Engineer: The target is the flagellar protein FliJ from Bacillaceae.

Target sequence: MANDGRLVRLKQIYDEIETLNPEILSDLNKVIRLYSQAQMLIGYLDADALYRYGAIYAKRKRVHAEVIQASKGTVVEKESLAEIKTYELRLQEAEAKAESRKWQNLFKATENLIIAYRRDERTALEEYKKVNDIYGR

Starting nanobody: EVQLVESGGGLVQPGGSLTLSCAASGFIFEVNYMAWYRQAPGKKRELVAGVYSSDSTEYMDSVKGRFTISRDNAKNSVYLQMNSLRAEDTAVYYCAARLPLDPRTLYWGQGTLVTVSS

This is the structural model for those sequences.
Amino acid sequence: MANDGRLVRLKQIYDEIETLNPEILSDLNKVIRLYSQAQMLIGYLDADALYRYGAIYAKRKRVHAEVIQASKGTVVEKESLAEIKTYELRLQEAEAKAESRKWQNLFKATENLIIAYRRDERTALEEYKKVNDIYGR
Amino acid sequence: EVQLVESGGGLVQPGGSLTLSCAASGFIFEVNYMAWYRQAPGKKRELVAGVYSSDSTEYMDSVKGRFTISRDNAKNSVYLQMNSLRAEDTAVYYCAARLPLDPRTLYWGQGTLVTVSS
């Protein structure tokens, strides 16, 4: 929930990446380093989102049990009332789960992008070596 | 899947005001560059205003001081407040986004028409 320095730094990293051209070898190396730093920050943000989901889940389970314990009626009637009373918590739970999934997916997508850029870097270095071999360097 | 849906366009008199809205989905909104572009008939699409993930903003010269771009990360929305509207502002306005993992590609909404006429 709180605005933290990790999100601020992630935004700064993305803004810096936008100034670079990964088709230029020196920029590509910097882009790889920046995305690697971003991935670490995304990992912390994902863990925080996962914790918030778990906390809401635990709260919903507790409130559900409290409503059942305090209510009268058949098992079915008690369960129905508990679901009515926890509806807003279930919406919060779904939102928190989706947020955690978004960060997890971004983490995985960033990893795949870094792998692809490292392959591009290897290819660019091999082309550089071919040019130098032609000129006797 | 990236989706951008504009709203708030319409007919307005010169000197009037209008607020455009763009609802975004399919990405983590707060880490993206968001922008408004416009295209008048027979003209090229041009950047009107942009807001970076850092909340830094940029404006074309002709709208500076009259238009304000803002974002609401809690609502996954970007807005364009247009004041002191002129006939020259008549155009289809497009919401655009640039995603951090693909910074060379703009994603576009369908557009919303703004007509400034007496």

Every structure and binding outcome here is a computed prediction, and nothing is measured.

What happens with Val31Ala and Ser53Asp in the nanobody?

Analyst: Predicted affinity is lower. Originally, Val31 in CDR1 rests against target Tyr14, while Ser53 in CDR2 meets target Lys11 and hydrogen-bonds to target Asp15. The variant cannot be placed reliably. Lost hydrophobic contact or repulsion between aspartates could be responsible.

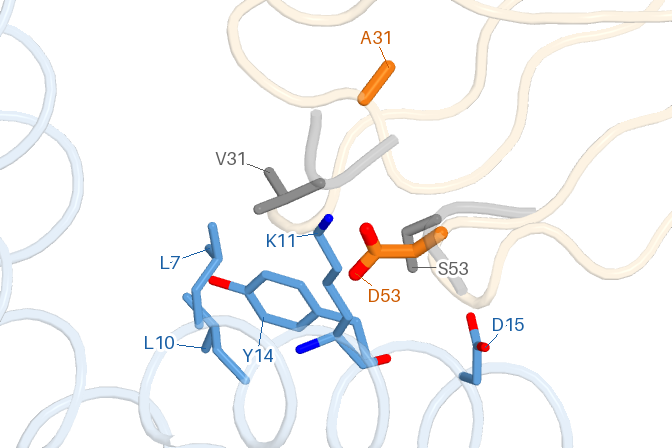
Val31Ala and Ser53Asp are overlaid on the earlier pose near target Lys11, Tyr14 and Asp15, with old side chains gray, new ones orange and target residues blue. Only one of the repeated predictions is pictured each time, with dashes for its possible hydrogen bonds; the description keeps to bonds found in a majority of the models.

Engineer: What about Pro100Trp in CDR3?

Analyst: It lowers predicted affinity. Pro100 lies against target Tyr14, and its backbone hydrogen-bonds to target Tyr35. With tryptophan, no dependable binding arrangement emerges, perhaps because the double ring is too bulky. The starting design remains the current lead.

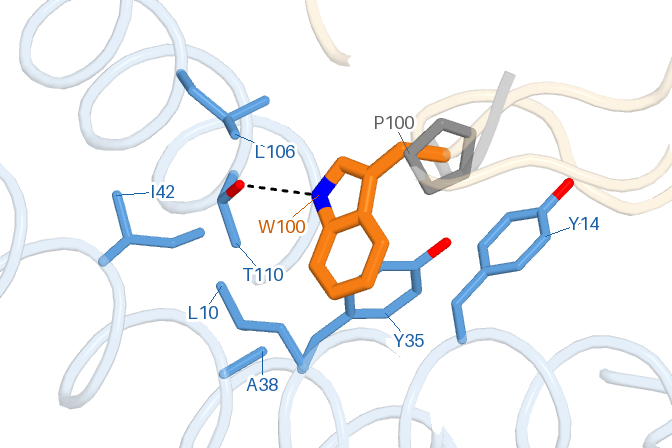
Pro100Trp is shown among target Leu10, Tyr14, Tyr35 and Leu106.

Engineer: And Leu101Ala, next door?

Analyst: Predicted affinity is far higher, making this the current lead. Leucine contacts target Tyr35, Leu106, Ala109, Thr110 and Leu113, whereas alanine keeps only Ala109. Elsewhere, binder Pro103 gains contact with target Leu113 and binder Glu30 forms a salt bridge with target Lys11, although binder Ser53 loses its hydrogen bond. The smaller side chain may let the nanobody settle better against the helices.

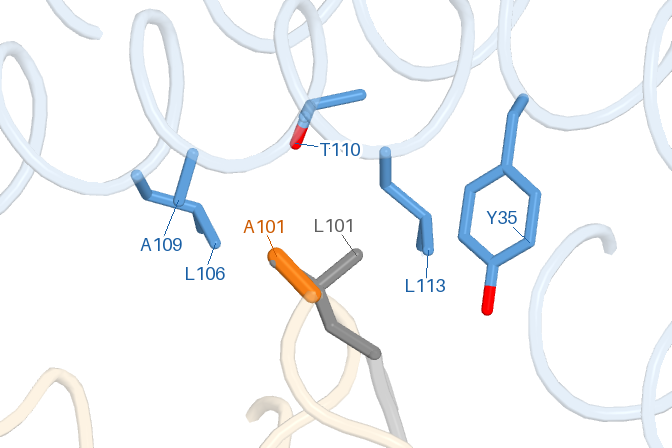
Leu101Ala appears with target Tyr35, Leu106, Ala109, Thr110 and Leu113.

Engineer: From there, how do Ser53Leu and Ala101Pro fare?

Analyst: They give much lower predicted affinity. In the current lead, Ser53 meets target Lys11 and Ala101 meets target Ala109, but the variant's placement is uncertain. Either replacement might crowd a site that suits a compact residue.

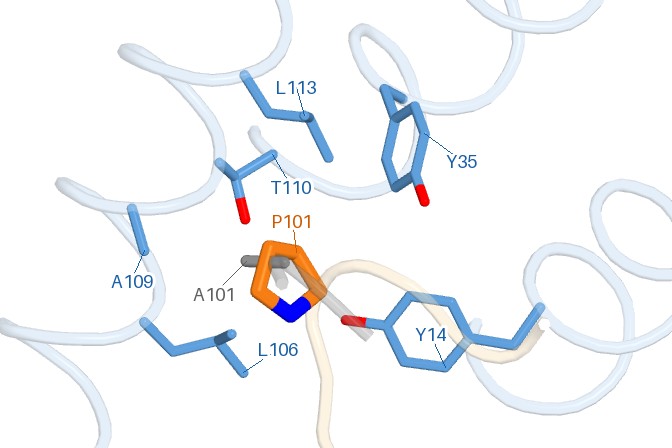
Ala101Pro is drawn near target Tyr35, Ala109 and Leu113.

Engineer: What do Ile28Thr and Ser54Gly do?

Analyst: Predicted affinity is far lower. Ile28 in CDR1 lies against target Lys102 and Trp103, and Ser54 in CDR2 hydrogen-bonds to target Asp15. The variant has no trustworthy pose. Threonine is less hydrophobic than isoleucine, and glycine lacks serine's hydroxyl and loosens the backbone, so either could contribute.

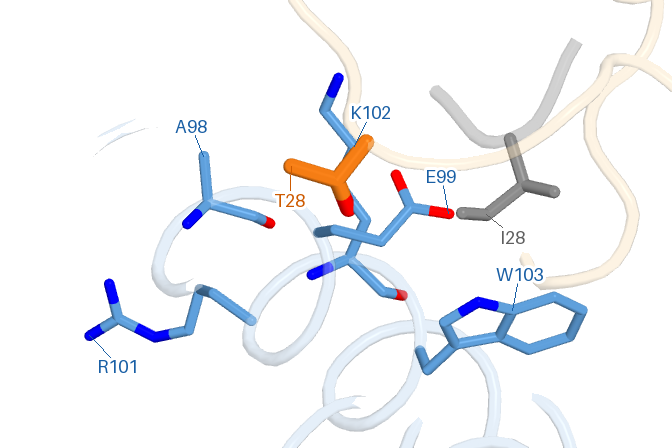
Ile28Thr is superimposed on the earlier pose beside target Glu99, Lys102 and Trp103.

Engineer: How about Gly26Glu in CDR1?

Analyst: This mutation alone leaves predicted affinity much lower. Gly26 only grazes target Lys102, and the glutamate variant finds no convincing position, despite the prospect of pairing opposite charges. The contacts do not explain this, though the loop may need glycine's backbone freedom.

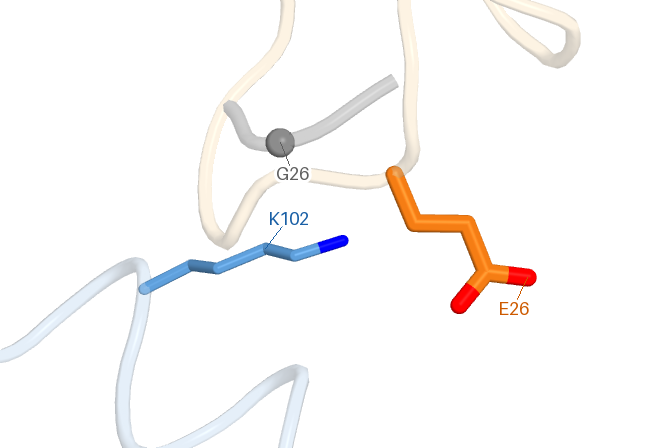
Gly26Glu is shown beside target Lys102.

Engineer: And Ile28Val with Glu30Val?

Analyst: Predicted affinity is essentially unchanged, so the current lead stays. Val28 keeps isoleucine's contacts with target Lys102 and Trp103 and adds Leu106. Val30 still meets target Leu7 but gives up glutamate's contact and salt bridge with target Lys11. Both mutations may be tolerated, or a gain may offset a loss.

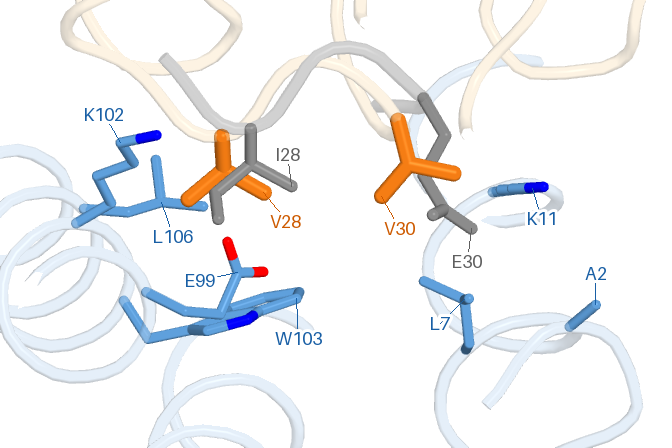
Ile28Val and Glu30Val appear with target Leu7, Lys11, Lys102, Trp103 and Leu106.

Engineer: What comes of Glu30Tyr and Pro100Phe?

Analyst: The pair has lower predicted affinity. Tyr30 touches target Lys11 but loses the salt bridge and the contact with target Leu7. Phe100 retains proline's interactions and also reaches target Leu10, Ile17, Ala38, Ile42 and Leu106. Broader contact is evidently not enough: the ring may fit awkwardly, or the cost may lie at position 30.

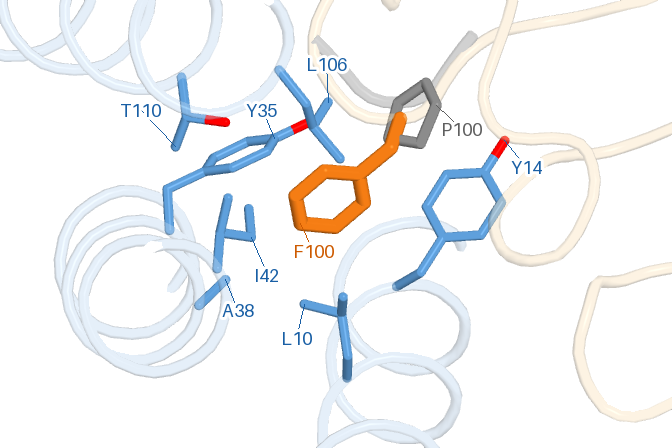
Pro100Phe is drawn among target Leu10, Tyr14, Tyr35, Ala38, Ile42 and Leu106.

Engineer: What about Glu30Ser with Ser56Asp?

Analyst: Predicted affinity comes out lower. Ser30 only brushes target Leu7 and Lys11, without the salt bridge. In CDR2, Ser56 hardly reaches target Asp15, and its replacement puts a negative charge near that acid. Both electrostatic changes plausibly hurt, even though binder Ser53 regains its hydrogen bond to target Asp15.

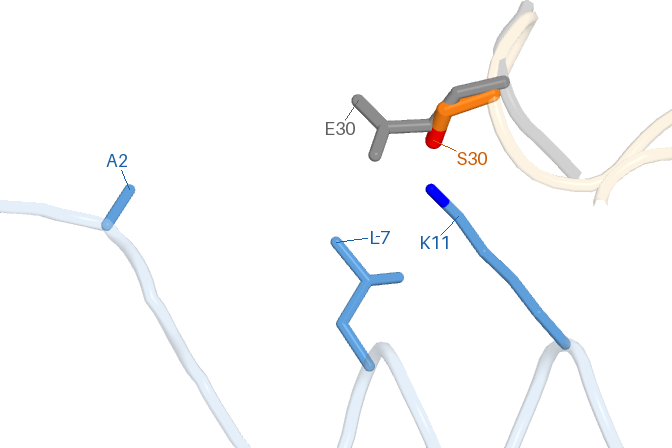
Glu30Ser is shown with target Ala2, Leu7 and Lys11.

Engineer: And Ile28Tyr with Ser54Gly?

Analyst: Predicted affinity is far lower. With the pose unresolved, neither Ile28's contacts with target Lys102 and Trp103 nor Ser54's bond to target Asp15 has a clear replacement. Both variants containing Ser54Gly fare badly, but both also put a hydroxyl-bearing residue at position 28, so the cause remains open.

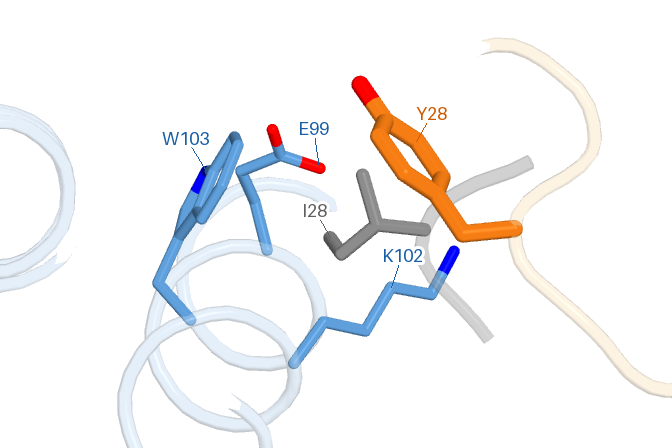
Ile28Tyr appears beside target Glu99, Lys102 and Trp103.

Engineer: How do Ser53Pro and Asp102Glu fare?

Analyst: Predicted affinity is higher, and both join Leu101Ala in the current lead. Pro53 keeps serine's contact with target Lys11, and neighbouring binder Ser54 gains a backbone hydrogen bond to target Asp15. Position 102 in CDR3 makes no lasting target contact with either side chain. Proline may hold CDR2 in a useful shape, though its effect is not isolated.

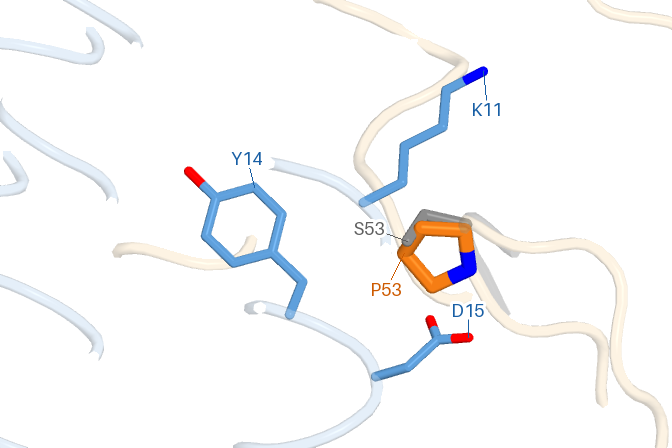
Ser53Pro is drawn with target Lys11, Tyr14 and Asp15.

Engineer: What happens with Asn32Thr and Pro100Leu?

Analyst: Together they give higher predicted affinity, and both are carried forward. Leu100 preserves the contact with target Tyr14 and the backbone bond to target Tyr35, while adding packing against target Leu10, Tyr35 and Leu106. In CDR1, Thr32 skims target Tyr14, where asparagine has no stable contact.

Binder Tyr33 and Tyr52 now meet target Tyr14, binder Val31 shifts from that ring to target Leu10, and binder Glu30 loses its salt bridge. Leucine may fill this hydrophobic patch more comfortably than an aromatic ring, but Thr32 could share the credit.

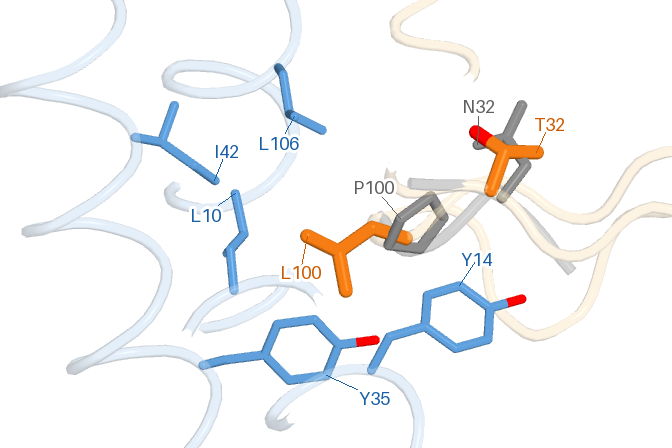
Pro100Leu and Asn32Thr are shown near target Leu10, Tyr14, Tyr35 and Leu106.

Engineer: What about Phe27Tyr and Arg104Asn?

Analyst: That variant's predicted affinity is much lower. Phe27 in CDR1 lightly touches target Lys102, and Arg104 in CDR3 just reaches target Glu23. Neither replacement holds a contact. Binder Ile28 also loses target Leu106, and binder Glu30 loses target Leu7. Such faint original contacts hardly explain the large drop, but CDR1 may shift, or arginine's charge may matter at a distance.

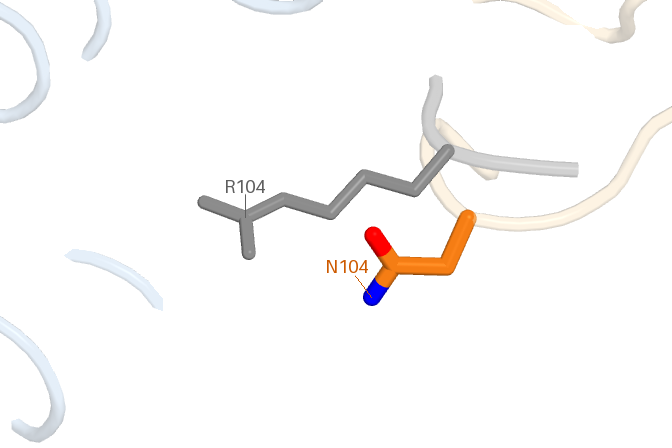
Arg104Asn is shown with the earlier binder overlaid on the new pose and no target residue near enough to draw.

Engineer: And Glu30Ala with Pro103Gly?

Analyst: They lower predicted affinity. Glu30 contacts target Leu7 while sitting near the like-charged target Glu99, whereas alanine only grazes target Lys11. In CDR3, glycine retains little of Pro103's contact with target Leu113. Binder Tyr33, Tyr52 and Pro53 also lose their packing against target Tyr14. Lost contact and a looser loop may outweigh any relief from repulsion.

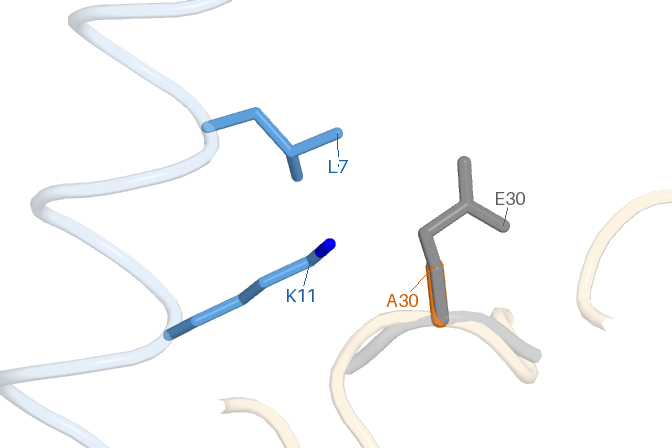
Glu30Ala appears beside target Leu7 and Lys11.

Engineer: What do Ala101Pro and Arg104His do?

Analyst: Predicted affinity is far lower. Pro101 extends alanine's contact with target Ala109 to Tyr35, Thr110 and Leu113, and His104 meets target Pro22 instead of brushing Glu23. Binder Glu30 recovers its salt bridge, but binder Tyr33 and Tyr52 lose target Tyr14. Like leucine, proline at 101 touches more of the target in a poorer design, although replacing the arginine may also matter.

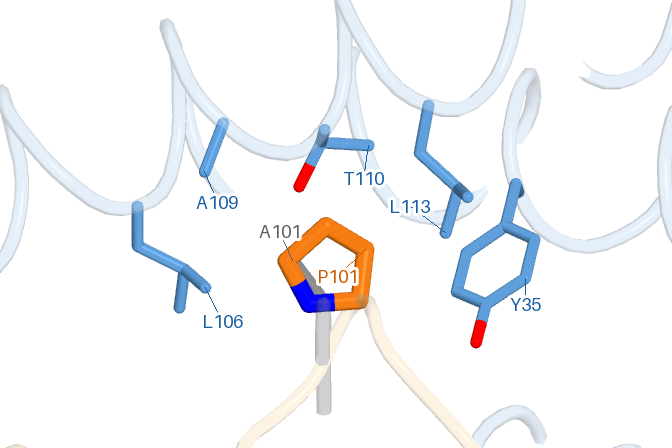
Ala101Pro is drawn among target Tyr35, Ala109, Thr110 and Leu113.

Engineer: Which design is best overall?

Analyst: The one carrying Asn32Thr, Ser53Pro, Pro100Leu, Leu101Ala and Asp102Glu. Its predicted affinity is far higher than the starting nanobody's, and its interface is modelled with confidence.

Final sequence: EVQLVESGGGLVQPGGSLTLSCAASGFIFEVTYMAWYRQAPGKKRELVAGVYPSDSTEYMDSVKGRFTISRDNAKNSVYLQMNSLRAEDTAVYYCAARLLAEPRTLYWGQGTLVTVSS

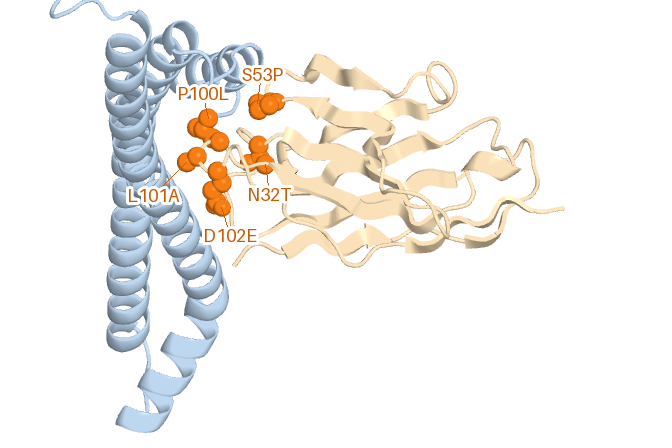
The whole final complex shows the target in pale blue and the binder in pale orange, with side chains that differ from the start as orange spheres.

Engineer: What does this target want from a binder?

Analyst: The predictions favor hydrophobic side chains of carefully matched size against its helices. The clearest evidence is for a small alanine at binder position 101, facing target Ala109. Leucine at 100 appears to suit target Leu10, Tyr14, Tyr35 and Leu106, and isoleucine or valine at 28 suits target Lys102 and Trp103. Binder Tyr33, Tyr52 and Pro53 gather around target Tyr14, while binder Val31 and Pro103 cover target Leu10 and Leu113 respectively.

The favored design also keeps polar links from binder Ser54 to target Asp15, from binder Arg98 to target Glu18, and from the backbone at binder position 100 to target Tyr35. The salt bridge to target Lys11 appears dispensable.

In the binder, the predictions argue against tryptophan at 100, leucine at 101 and glutamate at 26. More tentatively, since these mutations come in pairs, they disfavor proline at 101, threonine or tyrosine at 28, glycine at 54 or 103, replacing Arg104, and placing acids near target Asp15.